# Designing a minibinder against a bacterial DUF924 protein

The site on this bacterial DUF924 domain-containing protein posed a mixed chemical problem. Aromatic and aliphatic side chains lay beside lysines, arginines and exposed backbone, so a binder had to cover a greasy surface while accommodating charged and polar groups. All structures and binding outcomes described here were computed rather than measured.

Target sequence: MADSHPQARQVLDYWFTQLTPKDWFRKSDALDGQLRERFAARLEQALACELWEWRASVGGRLAEILLLDQFARNIHRDTPRAFSGDNLALALSQQAVTLGDLDCLPLAWQPFAIMPWMHSESLRIHEHAEQLFARPGLEHTLRYEHLHADIVRRFGRYPHRNAILGRESTPEEIAFLGQPGSSF

Starting binder, 72 residues: SEPETVFIMAFFFYLGDEIEDNEQFDVMWDFFEEVANSLSPEEQLNMSDEEFDKLIQEGKKALEEYKKRKNQ

Predicted complex (target, then binder):
Amino acid sequence: MADSHPQARQVLDYWFTQLTPKDWFRKSDALDGQLRERFAARLEQALACELWEWRASVGGRLAEILLLDQFARNIHRDTPRAFSGDNLALALSQQAVTLGDLDCLPLAWQPFAIMPWMHSESLRIHEHAEQLFARPGLEHTLRYEHLHADIVRRFGRYPHRNAILGRESTPEEIAFLGQPGSSF
Amino acid sequence: SEPETVFIMAFFFYLGDEIEDNEQFDVMWDFFEEVANSLSPEEQLNMSDEEFDKLIQEGKKALEEYKKRKNQ
């Protein structure tokens, strides 16, 4: 991604080169703090749509998606603001897909470019996301998308976000939340 | 490798809410890394859903055994 905006390259280098795949799944207050210290200002710029110059390249688009979708969840963990970039990240991901960006990305990076589709509470978005996760090499990730789509098909939203977002859960959602695998 | 990375990632999508702390996480990561190391990249990518589910259950068992030993 050498032709990406310099600040976008810092995002990609940190996430994909300095961190390991193990770090991506490990819950860590220290990692959340590092992401906050390094990238909170960039996240605020992304949320204000100030990073349009990053959108000129495959790497710049992925870096903006990472800020809005992934880093927001680390930096603002357990608050409504963790989800505040989701719609913009989804729109950028839709553009990235249309531009053919996935064909330019390493296999292990591709799920992050399309994760905003999985995070959507729109059933119509999930109906298209299943095709995106059906790409060669993502077959086991596709199973995870199926689980997400099933939740949205059943409830029209992710019940585990209700408390964080101040949304009242239905009795059916409360029963679901008592089961393993109800949170993501 | 990238296939190994994607293979291991998929297990953690299923196991995430059963892991209570980073010590348990590290145990599970080592378990699935060892599984991945025993397979070629092609075998990792082409594994059937049934075989994948069996590995998930084996990982859950390994986690429960770890929890029992720690509580002794």

In the starting model, binder helix 1 lay across target F25, A108, H140 and Y144. Helix 2 met target K22 and R26, while helices 3 and 4 approached target H140 and R143. Each design was made from, and compared with, the template, meaning the best design up to that point.

## E2W/F7Y

E2W/F7Y, in helix 1, was predicted to impair binding. Binder E2 had rested against target P106 and L107 and hydrogen-bonded to the L107 backbone, whereas tryptophan touched only target A108. Binder F7 had grazed target H140, and tyrosine found no lasting partner. The lost backbone bond may have mattered, but the two changes were not separated.

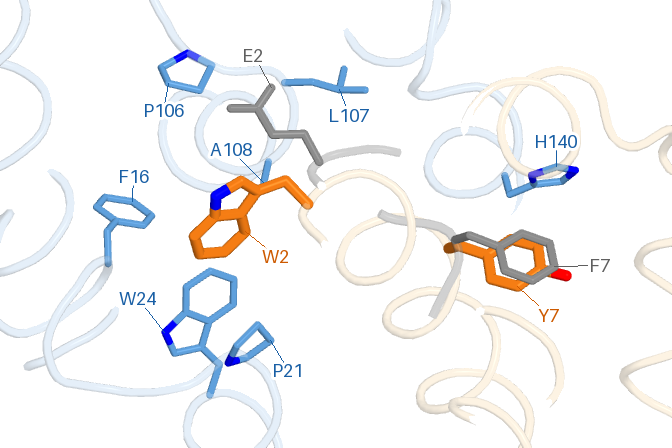
E2W/F7Y near target P106, L107, A108 and H140, with old side chains gray, new ones orange and target residues blue. Only one of the repeated predictions is pictured each time, with dashes for its possible hydrogen bonds; the text counts only contacts that most of the models share.

## D49H

D49H, in helix 4, was predicted to be tolerated, with no gain, and was not kept. A salt bridge to target R143 gave way to histidine packing against the same arginine. That charge pair seemed dispensable, perhaps because binder D53 also paired with R143.

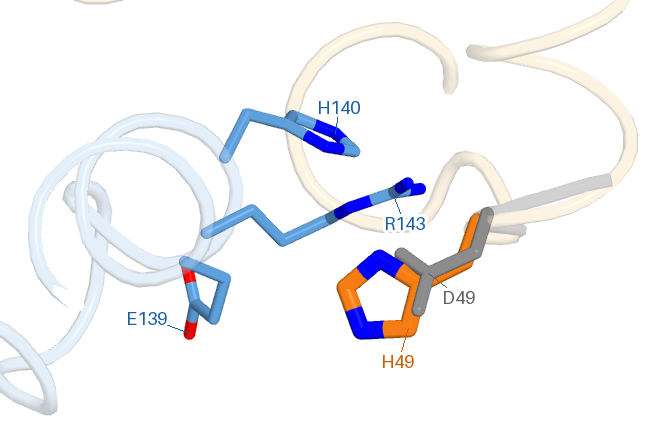
D49H beside target E139, H140 and R143.

## Y14E/F25D

Predicted affinity was much lower with Y14E/F25D. Glutamate at binder position 14 formed a salt bridge with target R143 but lost tyrosine's contact with target L147. In helix 2, binder F25 had nestled against target K22, F25 and R26, which aspartate hardly reached. Complementary charge apparently could not replace the packing of one or both rings.

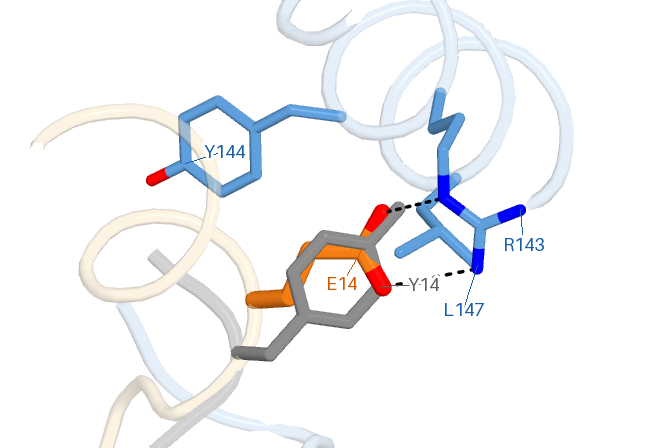
Y14E beside target R143, Y144 and L147.

## T5A/D49H

The T5A/D49H design was expected to be a weaker binder. In helix 1, alanine kept threonine's contact with target P21 but lost target A108, while binder H49 packed against and hydrogen-bonded to target R143. Since D49H alone had been neutral, T5A was the likelier cause. Binder M9 and F12 also lost contacts, suggesting a looser fit along the helix.

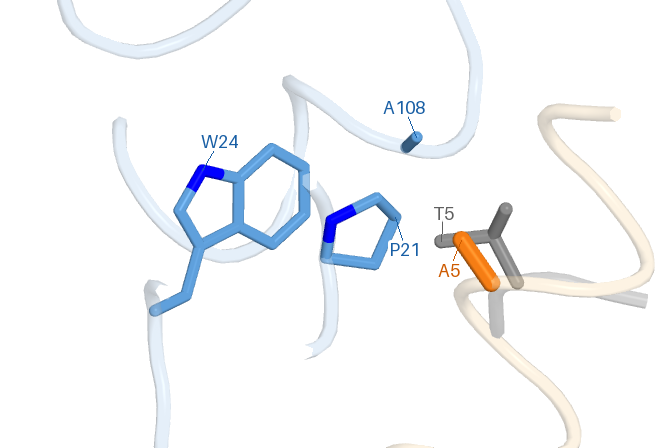
T5A beside target P21, W24 and A108.

## F13V

F13V was predicted to be severely damaging. From helix 1, the phenylalanine had spanned target F25, T141 and Y144; valine reached only Y144. Binder T5 and F12 lost packing too. The large ring probably filled a space that a short, branched side chain could not.

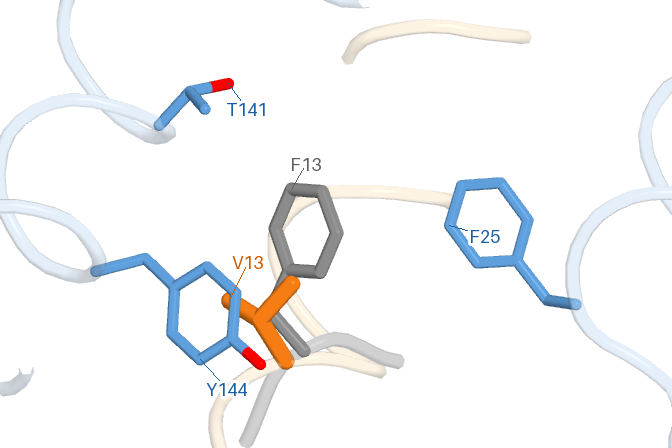
F13V among target F25, T141 and Y144.

## P3V

P3V was predicted to improve binding, and this design became the template. Both residues merely brushed target L107, so direct contacts did not explain the gain. Valine, which has the backbone NH that proline lacks, may have altered how the start of helix 1 settled. Further along, binder Y14 shifted from target R143 toward Y144.

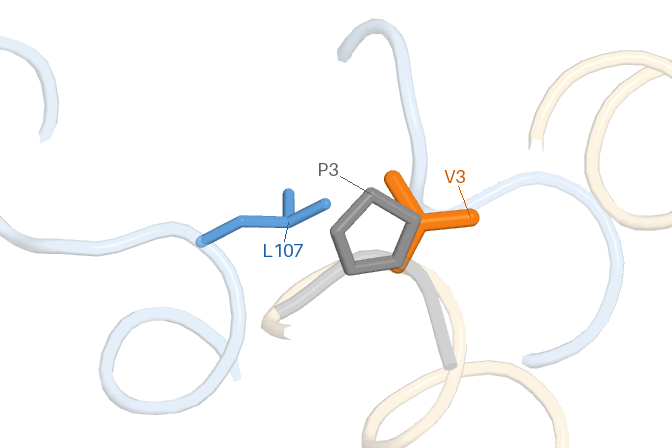
P3V beside target L107.

## A10N/Y14F

Predicted binding was essentially unchanged by A10N/Y14F, and the template stayed. In helix 1, asparagine retained alanine's contact with target H140 and added hydrogen bonds to target T141. Phenylalanine gave up tyrosine's bond to the target Y144 backbone but packed against target R143, Y144 and L147. New hydrogen bonds may have brought little because polar groups must first shed water.

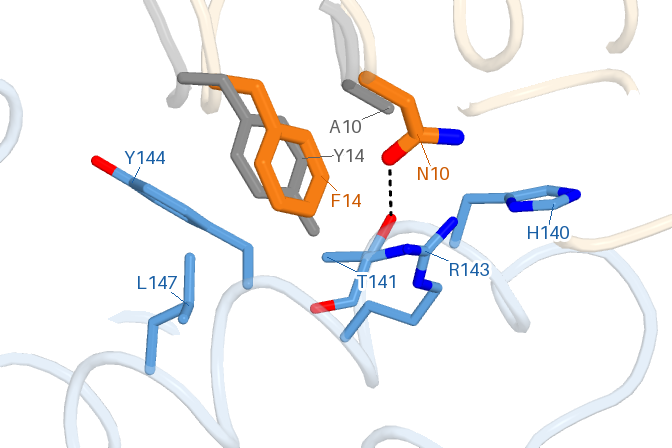
A10N/Y14F near target H140, T141, R143, Y144 and L147.

## N22V/L45F

With N22V/L45F, predicted binding was weaker. In helix 2, binder N22 had leaned on target R26 and hydrogen-bonded to the target K27 backbone; valine scarcely met either. In helix 3, phenylalanine kept leucine's contact with target G137 and added P136. That extra packing plausibly failed to offset the lost polar anchor.

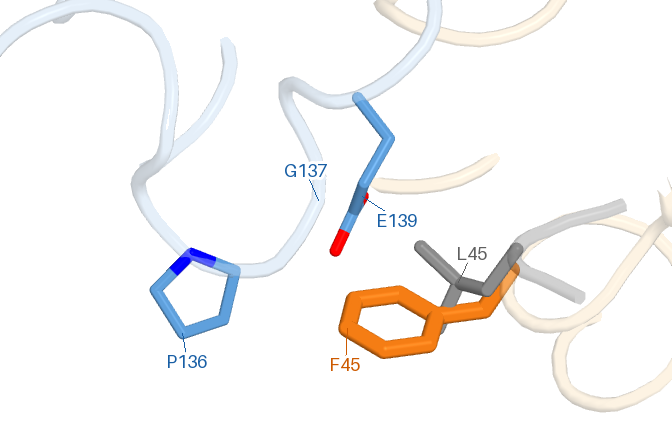
L45F near target P136, G137 and E139.

## Y14F/D17P

Y14F/D17P left predicted affinity about level and was not carried forward. Binder F14 again traded a backbone bond for packing against target R143. At position 17 of helix 1, proline stayed against target G181 without aspartate's hydrogen bonds to the target G181 and S182 backbone. Those bonds appeared inessential in this combination.

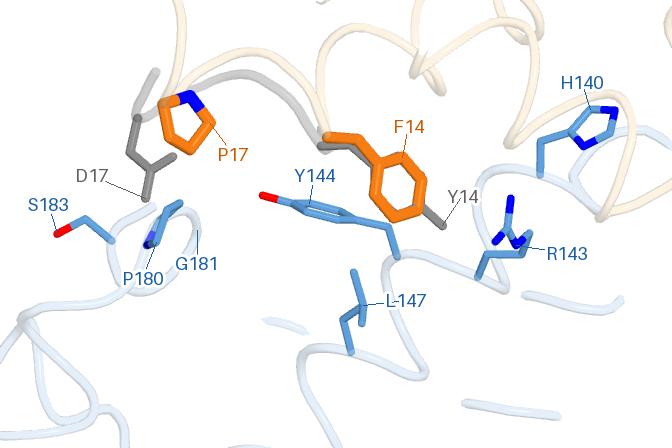
Y14F/D17P near target R143, Y144, L147 and G181.

## E2Q/D49F

E2Q/D49F was predicted to be tolerated but no better, so the template stood. Glutamine kept glutamate's hydrogen bond to the target A108 backbone, added one to target L107 and touched target P106. Binder position 49 left target R143 for E139. The changes could have cancelled out, or each could have mattered little.

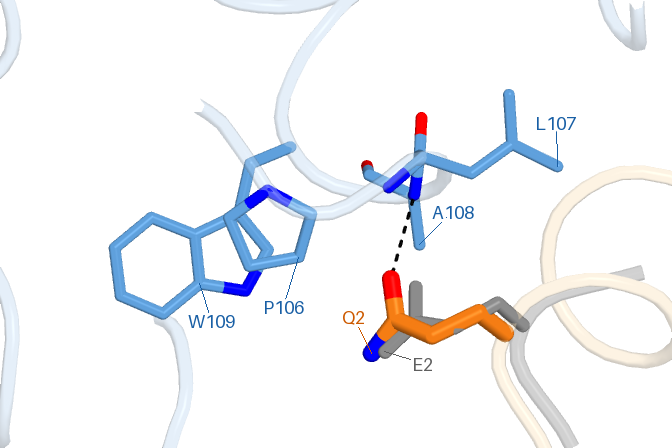
E2Q beside target P106, L107, A108 and W109.

## V3L/D17S

V3L/D17S made little difference to predicted binding and was set aside. The longer leucine packed against target L107, which valine had only skimmed. Serine preserved the backbone bond to target G181 but not the one to S182. Closer hydrophobic contact at one end of helix 1 thus came with less contact at the other.

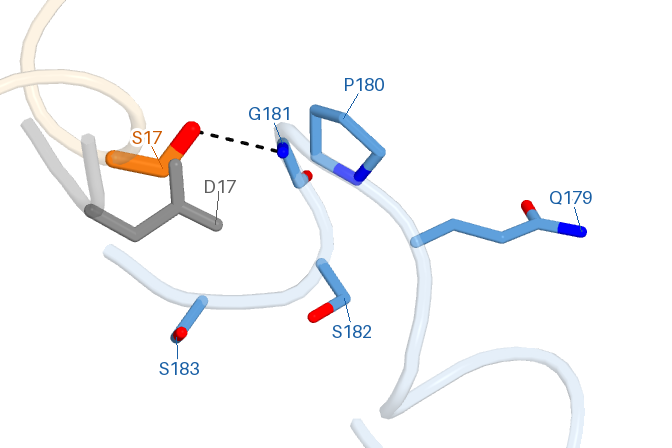
D17S beside the target segment from Q179 to S183.

## E2V/N22E

The E2V/N22E design was expected to be a far weaker binder. Valine touched target L107 but lost the bond to the target A108 backbone. Glutamate at binder position 22 stayed against target R26, bonding to target S28 instead of the K27 backbone. Either lost backbone bond could have contributed.

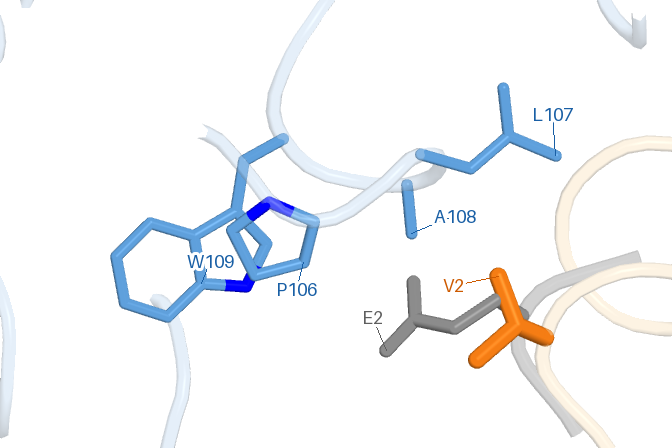
E2V beside target P106, L107, A108 and W109.

## D26W

D26W was predicted to impair binding greatly. The helix 2 aspartate had formed salt bridges with target K22 and R26. With tryptophan, the model was too uncertain to assign new contacts. Lost charge pairing was a likely cause, although added bulk may also have played a part.

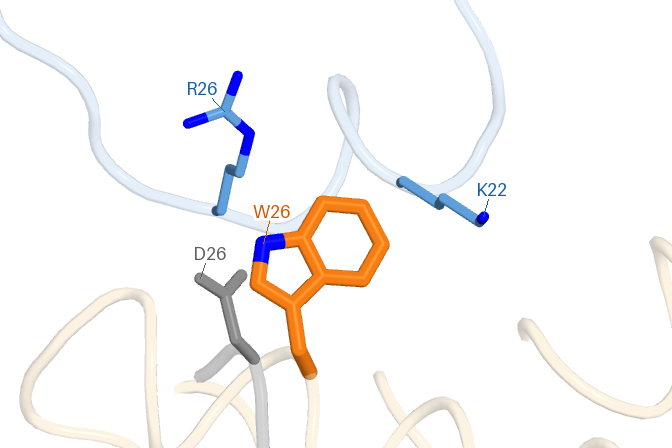
D26W with target K22 and R26.

## A10Y/Q44Y

Predicted affinity was lower for A10Y/Q44Y. Binder Y10 reached target T141 as well as H140, while binder F13 lost its contact with T141. In helix 3, binder Y44 packed against target H140 in place of a hydrogen bond from the Q44 backbone. Crowding beside F13 was one possible explanation, though neither change was tested alone.

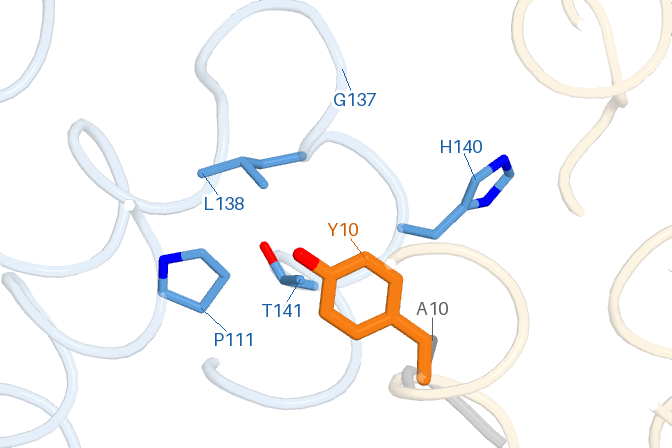
A10Y near target P111, L138, H140 and T141.

## E2Q/D17P

E2Q/D17P was predicted to be advantageous, and both changes joined P3V in the template. Glutamine again touched target P106 and bonded to the backbone of target L107 and A108; unlike glutamate, its side chain can both donate and accept hydrogen bonds. Proline exchanged aspartate's hydrogen bonds for packing that spanned target G181 and S183. Each change had earlier appeared in a neutral pair, so neither could be credited alone.

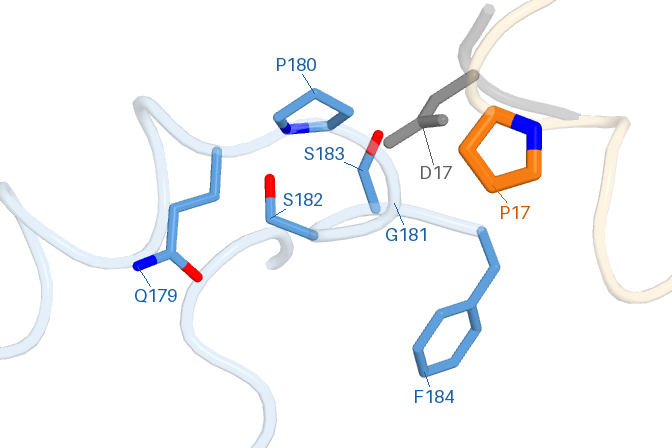
D17P beside the target segment from Q179 to F184.

## F12M/Y14F

F12M/Y14F was predicted to be damaging. In helix 1, binder F12 had rested on target F25, whereas the flexible methionine made no stable contact. Binder F14 added packing against target Y144, but binder T5 and M9 lost target W24 and F112, respectively. Y14F had occurred in neutral pairs, which pointed toward F12M without isolating it.

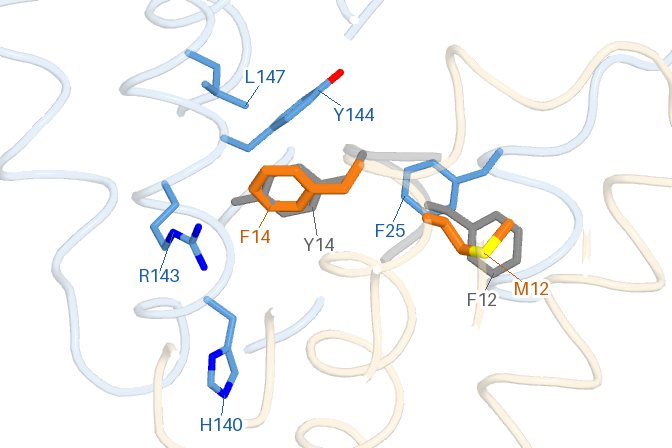
F12M/Y14F near target F25, R143, Y144 and L147.

## The resulting design

The best design overall carried E2Q/P3V/D17P. Its predicted binding was stronger than that of the starting binder, and its interface was modelled with confidence.

Final sequence: SQVETVFIMAFFFYLGPEIEDNEQFDVMWDFFEEVANSLSPEEQLNMSDEEFDKLIQEGKKALEEYKKRKNQ

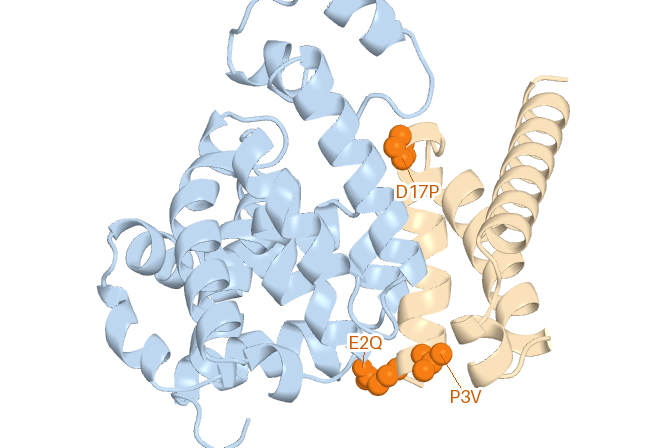
The final complex, with the target pale blue, the binder pale orange and the E2Q/P3V/D17P side chains as orange spheres.

## What the target wanted from a binder

The predictions favored a hydrophobic core with polar anchors around it. Single changes argued most clearly for a large aromatic at binder position 13, an acid at 26 facing target K22 and R26, and valine over proline at 3. Binder V6, M9 and W29 also packed in the interface but were never varied.

Paired changes suggested, less firmly, keeping aromatic rings at binder positions 12, 14 and 25, threonine at 5 and a modest side chain at 10. They also favored amides at 2 and 22 that could bond to the target backbone, with proline at 17 accompanying glutamine at 2. Position 49 did not need its charge.

The predictions disfavored shrinking binder F13, replacing D26 with a bulky uncharged residue, trading interface rings for acids, and designs that put hydrophobic side chains in place of the polar anchors at 2 and 22.